A phenylalanine on one of the target's helices marks the middle of this site, with a largely nonpolar surface beside it and charged residues around the rim. The target is a head-tail connector protein from Gemmiger, possibly just one domain of it, and the binder is an 88-residue minibinder. All structures and outcomes here come from a structural model, so treat them as plausible predictions that no experiment has checked.

Target: MKLLEVDTATAASYCNVPDYDTDGIKVLETIVMPAAKARLESYTGMKAEALNEYEDVTVAYLALCSFLYDNRSMVVENDKENAVLDAFLAAYCVNLVPGAGDA

Starting binder: SSSSSSAAAAALRSPRARRYIDRQAELVLARMIAYLKAEVAASSDDDDDDDDVEEELREKIEYAKMMVKAFKKVQYKLLEELLEEEQQ

In silico complex, binder last:
Amino acid sequence: MKLLEVDTATAASYCNVPDYDTDGIKVLETIVMPAAKARLESYTGMKAEALNEYEDVTVAYLALCSFLYDNRSMVVENDKENAVLDAFLAAYCVNLVPGAGDA
Amino acid sequence: SSSSSSAAAAALRSPRARRYIDRQAELVLARMIAYLKAEVAASSDDDDDDDDVEEELREKIEYAKMMVKAFKKVQYKLLEELLEEEQQ
Repeated sequence: MKLLEVDTATAASYCNVPDYDTDGIKVLETIVMPAAKARLESYTGMKAEALNEYEDVTVAYLALCSFLYDNRSMVVENDKENAVLDAFLAAYCVNLVPGAGDA
Repeated sequence: SSSSSSAAAAALRSPRARRYIDRQAELVLARMIAYLKAEVAASSDDDDDDDDVEEELREKIEYAKMMVKAFKKVQYKLLEELLEEEQQ
């Protein structure tokens, strides 16, 4: 499964958001999924189209979505949250160092 | 085994498959903790209170554990989908 193939229904499945939870789906689609994608693009320096070649990026994206959704009610400083997300990406996606720019 | 649905459920509960995911999660968490320790050390100086530095790191580690828990959920779901595809 490639990064660009992940639609809201797929992300909802991995985040355990049932389709009748209309508010949860809206949060996932409008806040969580864009935030996870933006973190990946910021970390790698690559756009989603270039990231689409790496299926481990898709796994990382879904994990970020699940984390952000599970903790959507927590008030956490952006710097602390970003530090943890960057640590995860560095630990899991070892070949996608910051600023690789491999398009 | 002739019981395909039962075989898929058994595979998802297989010690080997779950041990692999758990080991990957442990590796990721250990790397995250090392990363966060290095980050905190790089941003602190001699004037920082040791208790403040340790609490900051502890909070980040607890948040890292939540991230790894989400990672494991995704990995278990991917394993489930892969096994369902093999049943086709």

That central residue is the target's Phe67. The binder's third helix runs past it, from the target's Lys80 at one end to Tyr14 at the other, while its second helix covers the target from Ala83 to Tyr92. Mutations always refer to the binder. Each variant is compared with the baseline, the best design so far, which is initially the starting sequence.

The first variant combines R31G, L36R, E59L and K60M, and is a poorer predicted binder. Gly31 cannot make the arginine's hydrogen bond to the backbone of the target's Ala91, and Leu59 has no charge to pair with the target's Lys80. Arg36 gives up the leucine's contact with the target's Ala83 and Ala87, while Met60 only grazes the surface. Any of these losses could contribute.

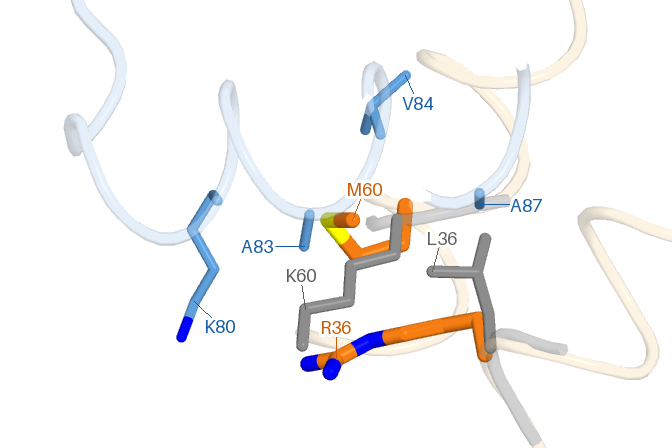
K60M and L36R near the target's Lys80, Ala83, Val84 and Ala87, with old side chains in gray, new ones in orange and target residues in blue. Here and below, any dashes link polar atoms that lie close in one sampled model; the text goes by what most predictions agree on, which may be fewer bonds.

With K60W, M66F, M67G and K73R, predicted binding is greatly reduced, and the model cannot place the binder reliably. In the baseline, the binder's Met67 lies among the target's Ala63, Leu64, Phe67 and Phe88. Glycine would leave that hydrophobic space empty and tends to weaken helices, making it a natural, though unproven, suspect.

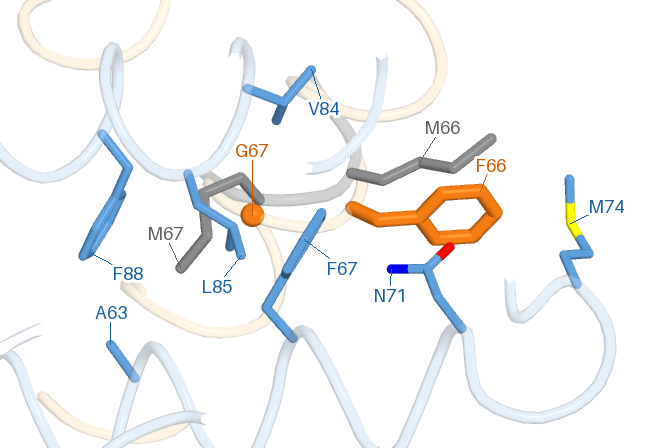
M67G and M66F with the target's Ala63, Phe67, Met74 and Phe88.

A variant carrying M32A, E56Q, Y63L and A70Y is much less likely to bind, by the model. Ala32 no longer reaches the target's Val84, and Leu63 loses the tyrosine's contacts with the target's Phe67, Met74 and Val76. The new Tyr70 hydrogen-bonds to the target's Asp70, but the salt bridge from the binder's Lys73 to that aspartate disappears, perhaps displaced by the bulky ring. Position 56 stays out of contact.

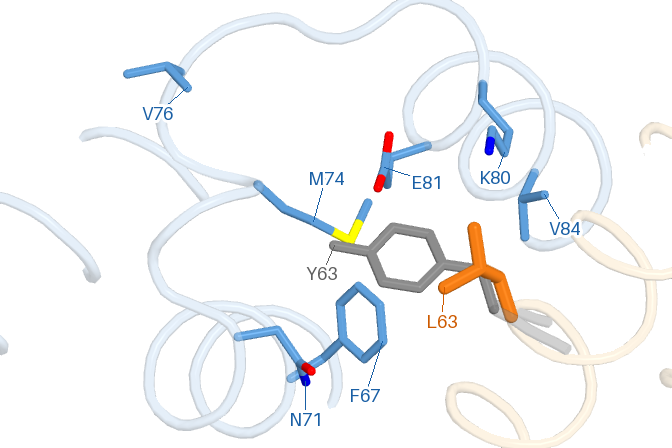
Y63L beside the target's Phe67, Met74, Val76, Lys80 and Val84.

R31Q with F71Y gives a poorer predicted binder. Gln31 still touches the target's Ala91 but lacks the backbone hydrogen bond. Tyr71 keeps the phenylalanine's neighbors, the target's Ala63, Phe88 and Tyr92, though it brings a hydroxyl into mostly nonpolar surroundings. Either change could be responsible.

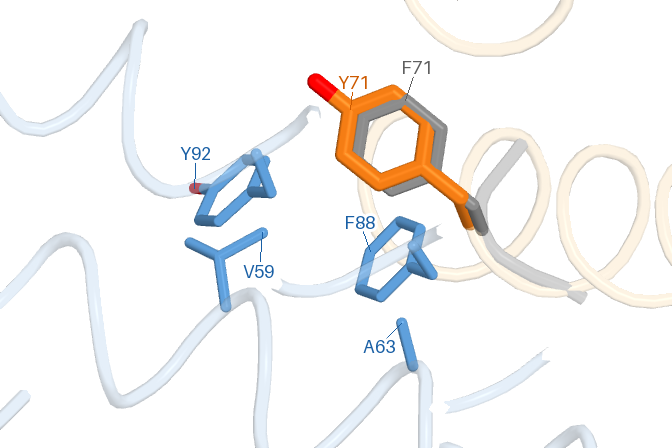
F71Y among the target's Val59, Ala63, Phe88 and Tyr92.

For Y63I, A70N, L78K and E81R together, predicted binding is improved. Ile63 sits against the target's Phe67, Lys80 and Val84, and Asn70 adds a hydrogen bond to the target's Ser66 while keeping the alanine's contacts. Lys78 moves from the target's Tyr14 to Val59, and Arg81 rests on Tyr14 without the glutamate's hydrogen bond. The binder's Leu36 and Lys60 also reach the target's Val84, although its Lys77 leaves the target's Ser13. No single mutation can take the credit, and all four pass into the new baseline.

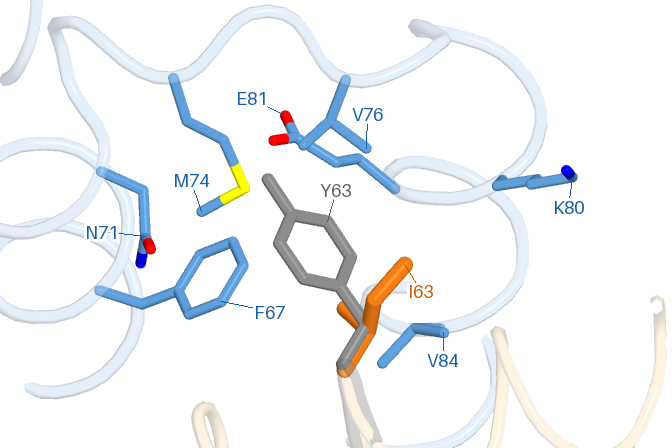
Y63I with the target's Phe67, Val76, Lys80 and Val84.

Adding L36F and K78V makes the design less likely to bind, by the model. Phe36 meets the same target residues as the leucine, Val84 and Ala87, so the larger ring finds no new partner. Val78 trades the target's Val59 for Tyr14. The contacts offer no clear explanation, though valine is a weaker helix former than lysine.

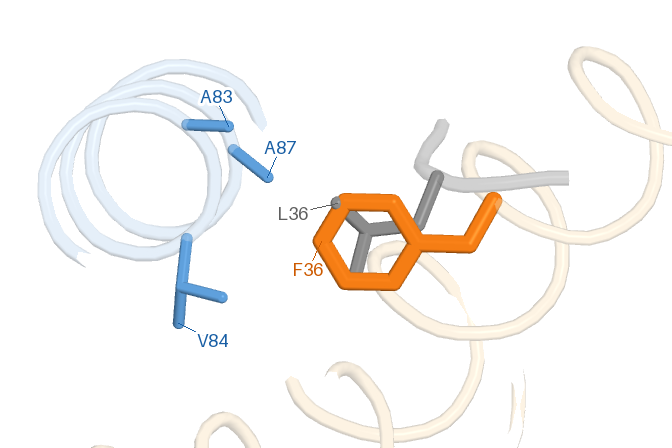
L36F against the target's Ala83, Val84 and Ala87.

The combination of I63V, A64N, Q75V and K78M is a far poorer predicted binder, with no dependable docked structure. Valine would shorten the side chain that bridges the target's Phe67 and Val84, and Asn64 would put a polar group near Val84. Positions 75 and 78 previously lie by the target's Val59. Several of the replacements also suit a helix less well, which may add to the cost.

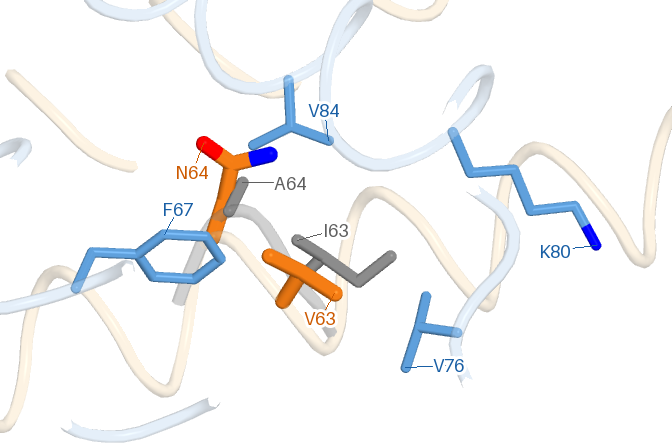
I63V and A64N, overlaid on the baseline's pose, near the target's Phe67, Val76, Lys80 and Val84.

Y35R and Q75L leave predicted binding essentially unchanged, and the baseline stays. Arg35 covers the target's Ala87 and Ala90 as the tyrosine does, presumably using the nonpolar stretch of its side chain. Leu75, like the glutamine, only brushes the target's Val59. Both positions appear to have some latitude.

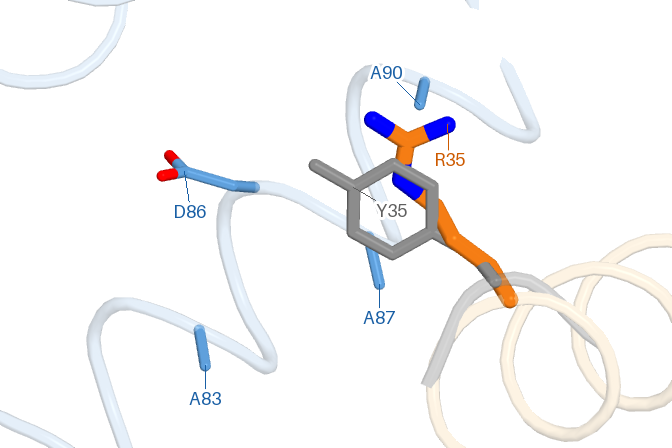
Y35R beside the target's Asp86, Ala87 and Ala90.

With E59K and K60R, the design is much less likely to bind, by the model, and no trustworthy complex emerges. The baseline's Glu59 forms a salt bridge with the target's Lys80, so reversing its charge would replace attraction with repulsion. Arg60 keeps its charge but puts a broader tip near the target's Lys80 and Val84, and may contribute too.

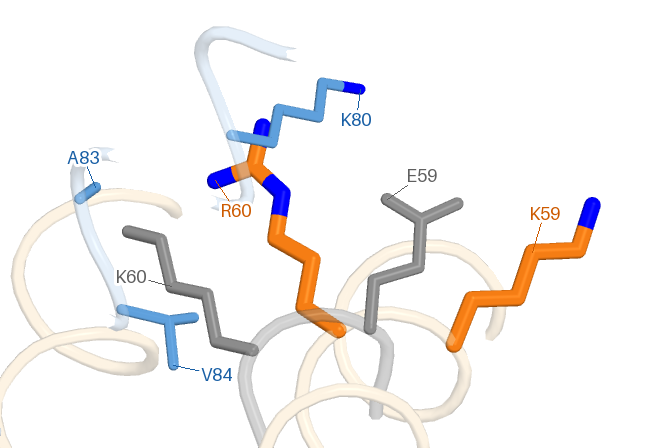
K60R and E59K near the target's Lys80, Ala83 and Val84.

Predicted binding is sharply reduced by Q24Y plus M66L, and the binder's placement becomes uncertain. The baseline's Gln24 has no lasting contact with the target, while its Met66 leans on the target's Phe67. Branched leucine may fit that ring less easily than flexible methionine, but the earlier contacts do not account for so large a drop.

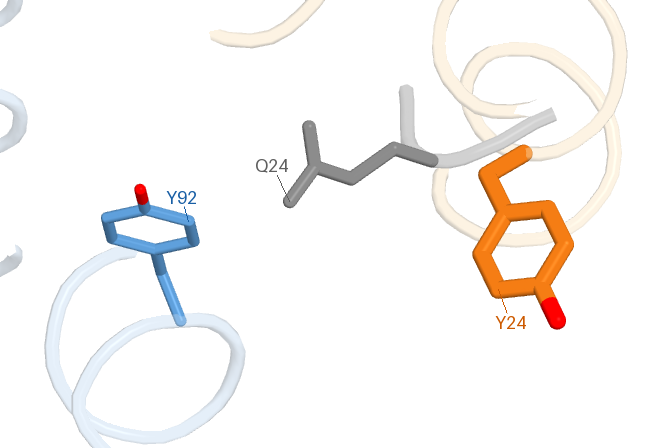
Q24Y, overlaid on the baseline's pose, near the target's Tyr92.

R31N, Y35L, M66V and K73E make a much poorer predicted binder, again without a reliable pose. In the baseline, Lys73 hydrogen-bonds to the target's Ser66 and pairs with its Asp70, which a glutamate would be expected to repel. Asn31 is probably too short for the arginine's bond to the target's Ala91. Leu35 and Val66 also offer less surface to the target's Ala87 and Phe67, respectively.

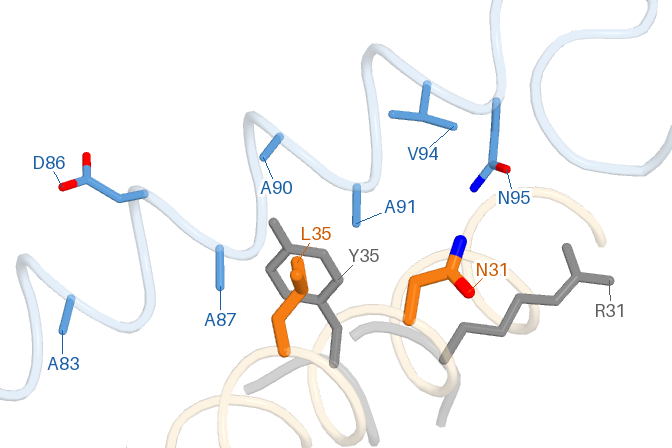
Y35L and R31N with the target's Asp86, Ala87, Ala90 and Ala91.

The variant with S5P and N70S is a better predicted binder. Ser70 stays against the target's Ser66 and Phe67, exchanging the asparagine's hydrogen bond to Ser66 for one to the backbone of Phe67. The binder's Ile63 now reaches the target's Val76, its Lys77 regains Ser13, and its Lys78 moves from Val59 to Tyr14. A smaller side chain plausibly lets the helix settle more snugly. Pro5 lies in a loop away from the interface, though an indirect effect cannot be excluded. Both mutations join the baseline.

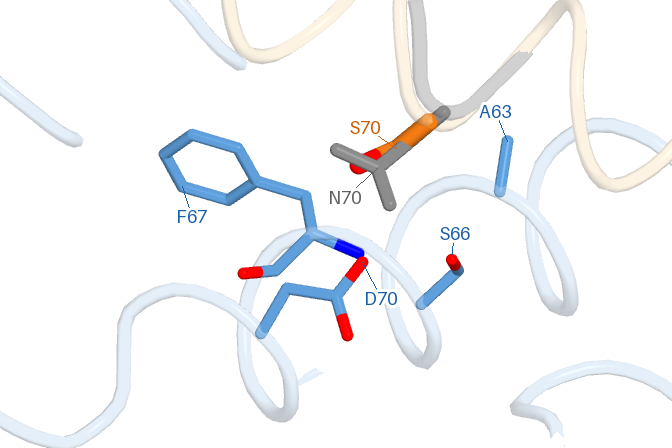
N70S beside the target's Ala63, Ser66, Phe67 and Asp70.

Next come E59D and S70T, and predicted binding is reduced. Asp59 preserves the salt bridge with the target's Lys80, but Thr70 lacks the serine's backbone hydrogen bond. The binder's Lys60, Ile63 and Met66 lose the target's Val84, Val76 and Phe67, respectively. The extra methyl group or the shorter acid may be nudging the helix out of position.

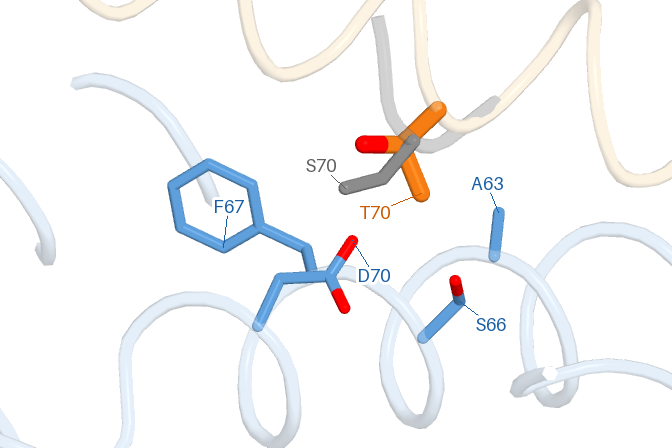
S70T with the target's Ala63, Ser66, Phe67 and Asp70.

M67F paired with V74P is far less likely to bind, by the model, which finds no convincing arrangement. The baseline's Val74 nestles among the target's Tyr14, Leu62 and Ala63, and proline there would probably distort the main binding helix. A rigid ring at the binder's position 67 might also crowd the target's Leu64 and Phe88, but the two effects cannot be separated.

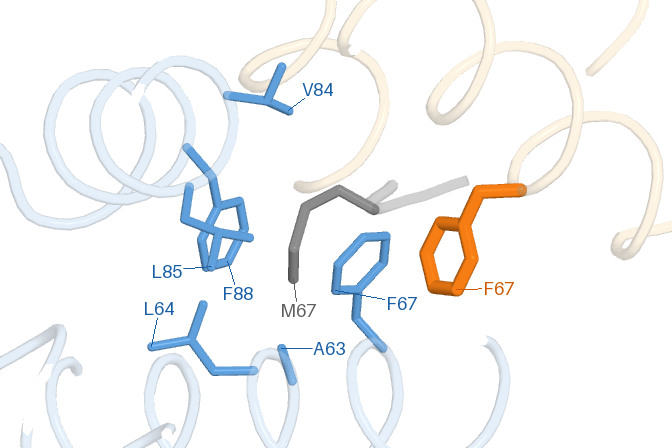
M67F, overlaid on the baseline's pose, among the target's Ala63, Leu64, Phe67 and Phe88.

K60R and F71M yield a much poorer predicted binder. Arg60 leaves the target's Lys80 and Val84 for Ala83, and the binder's Ile63 loses the target's Val76. Met71 still touches the target's Ala63, Phe88 and Tyr92, but may fit those aromatic neighbors less well than a flat ring. Having the same neighbors need not mean having the same fit.

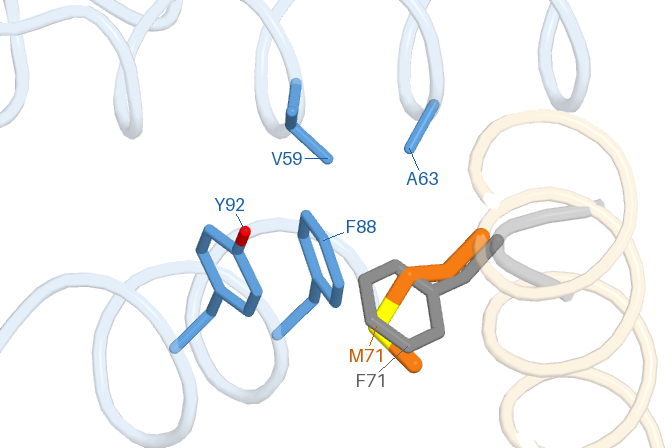
F71M among the target's Val59, Ala63, Phe88 and Tyr92.

Under R31Q, K60I, A64I and K77F, predicted binding is heavily reduced. Gln31 again lacks the hydrogen bond to the target's Ala91. Ile64 gains contact with the target's Val84 as Ile60 loses it, and Phe77 merely keeps the lysine's partners, the target's Ser13 and Tyr14. The binder's Arg81 also loses a hydrogen bond to Ser13, and its Ile63 and Met66 leave the target's Val76 and Met74. The added hydrophobic bulk apparently does not compensate.

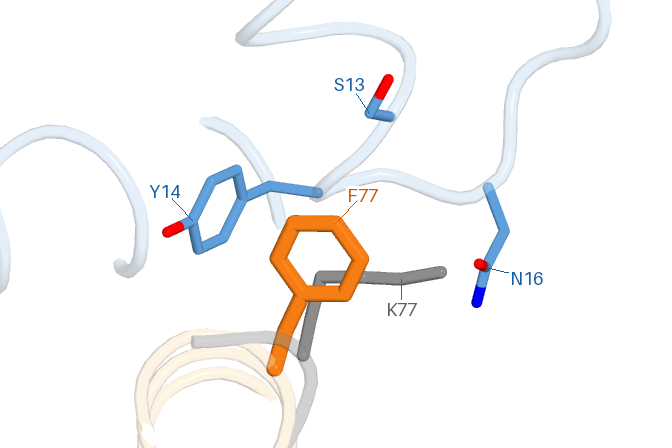
K77F beside the target's Ser13, Tyr14 and Asn16.

A variant with M66I and F71T is less likely to bind, by the model. Ile66 keeps the target's Phe67 but loses Met74, and Thr71 falls short of the target's Tyr92. The binder's Ser70 also loses its backbone hydrogen bond. Both replacements are shorter and branch close to the backbone, so reduced reach is a reasonable explanation.

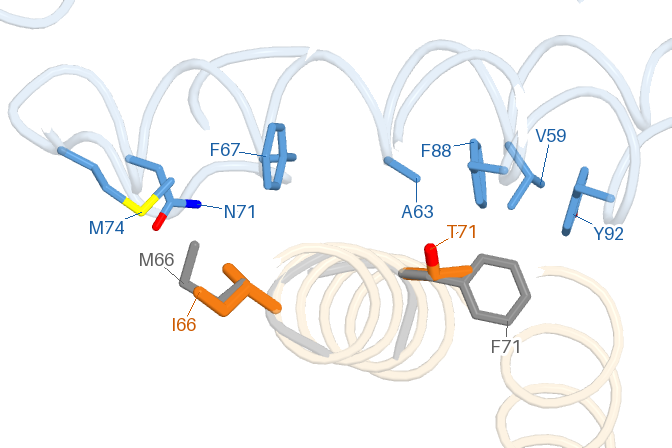
F71T and M66I with the target's Ala63, Phe67, Met74, Phe88 and Tyr92.

V28I, R31Y, K60N and S70L produce a far poorer predicted binder. Ile28 adds contact with the target's Ala91 and Tyr31 with its Ala90, but the arginine's hydrogen bond is gone, and Asn60 loses the target's Lys80. Leu70 gives up both the target's Ser66 and the bond to the Phe67 backbone. The binder's Met66 comes away from the target's Phe67 and Met74, as might happen if the leucine props the helix up.

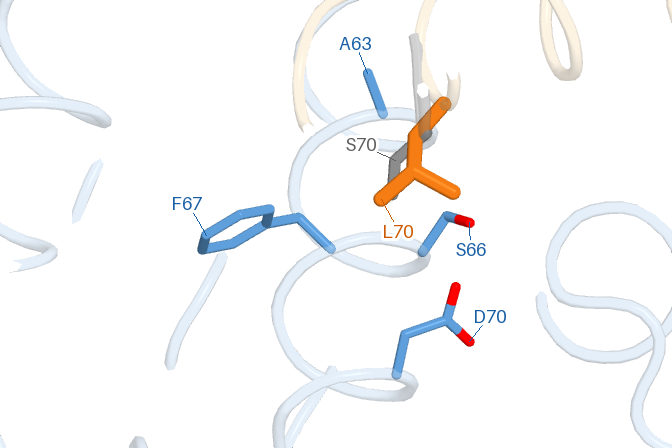
S70L beside the target's Ala63, Ser66, Phe67 and Asp70.

The best design overall therefore carries S5P, Y63I, A70S (by way of asparagine), L78K and E81R. It is a better predicted binder than the start, and its interface is modelled with confidence.

Final binder: SSSSPSAAAAALRSPRARRYIDRQAELVLARMIAYLKAEVAASSDDDDDDDDVEEELREKIEIAKMMVKSFKKVQYKKLERLLEEEQQ

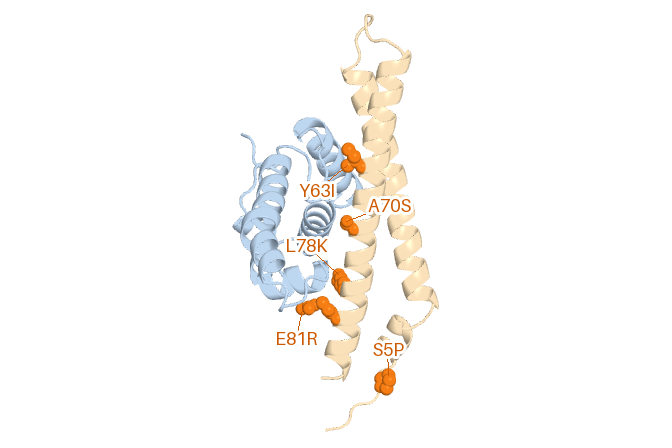
The whole final complex, with the target in pale blue, the binder in pale orange and side chains that differ from the start as orange spheres.

The predictions favor a hydrophobic center around the target's Phe67, Val84 and Phe88. On the binder, that means Ile63, flexible methionines at 66 and 67, and Phe71 against the target's Phe88 and Tyr92, backed by Val28, Met32, Leu36 and Val74. Position 70 does best with a small hydrogen-bonding side chain, serine. At the rim, the model favors the binder's Glu59 and Lys60 by the target's Lys80, its Lys73 opposite Asp70, and its Arg31 reaching the Ala91 backbone. The binder's long, basic Lys77, Lys78 and Arg81 gather around the target's Tyr14, while positions 35 and 75 allow some variation.

Since mutations always come in groups here, these preferences are inferences. They argue against reversing the charge at binder positions 59 or 73, putting bulk at 70, shortening 31, 66 or 71, and placing glycine or proline in the third helix.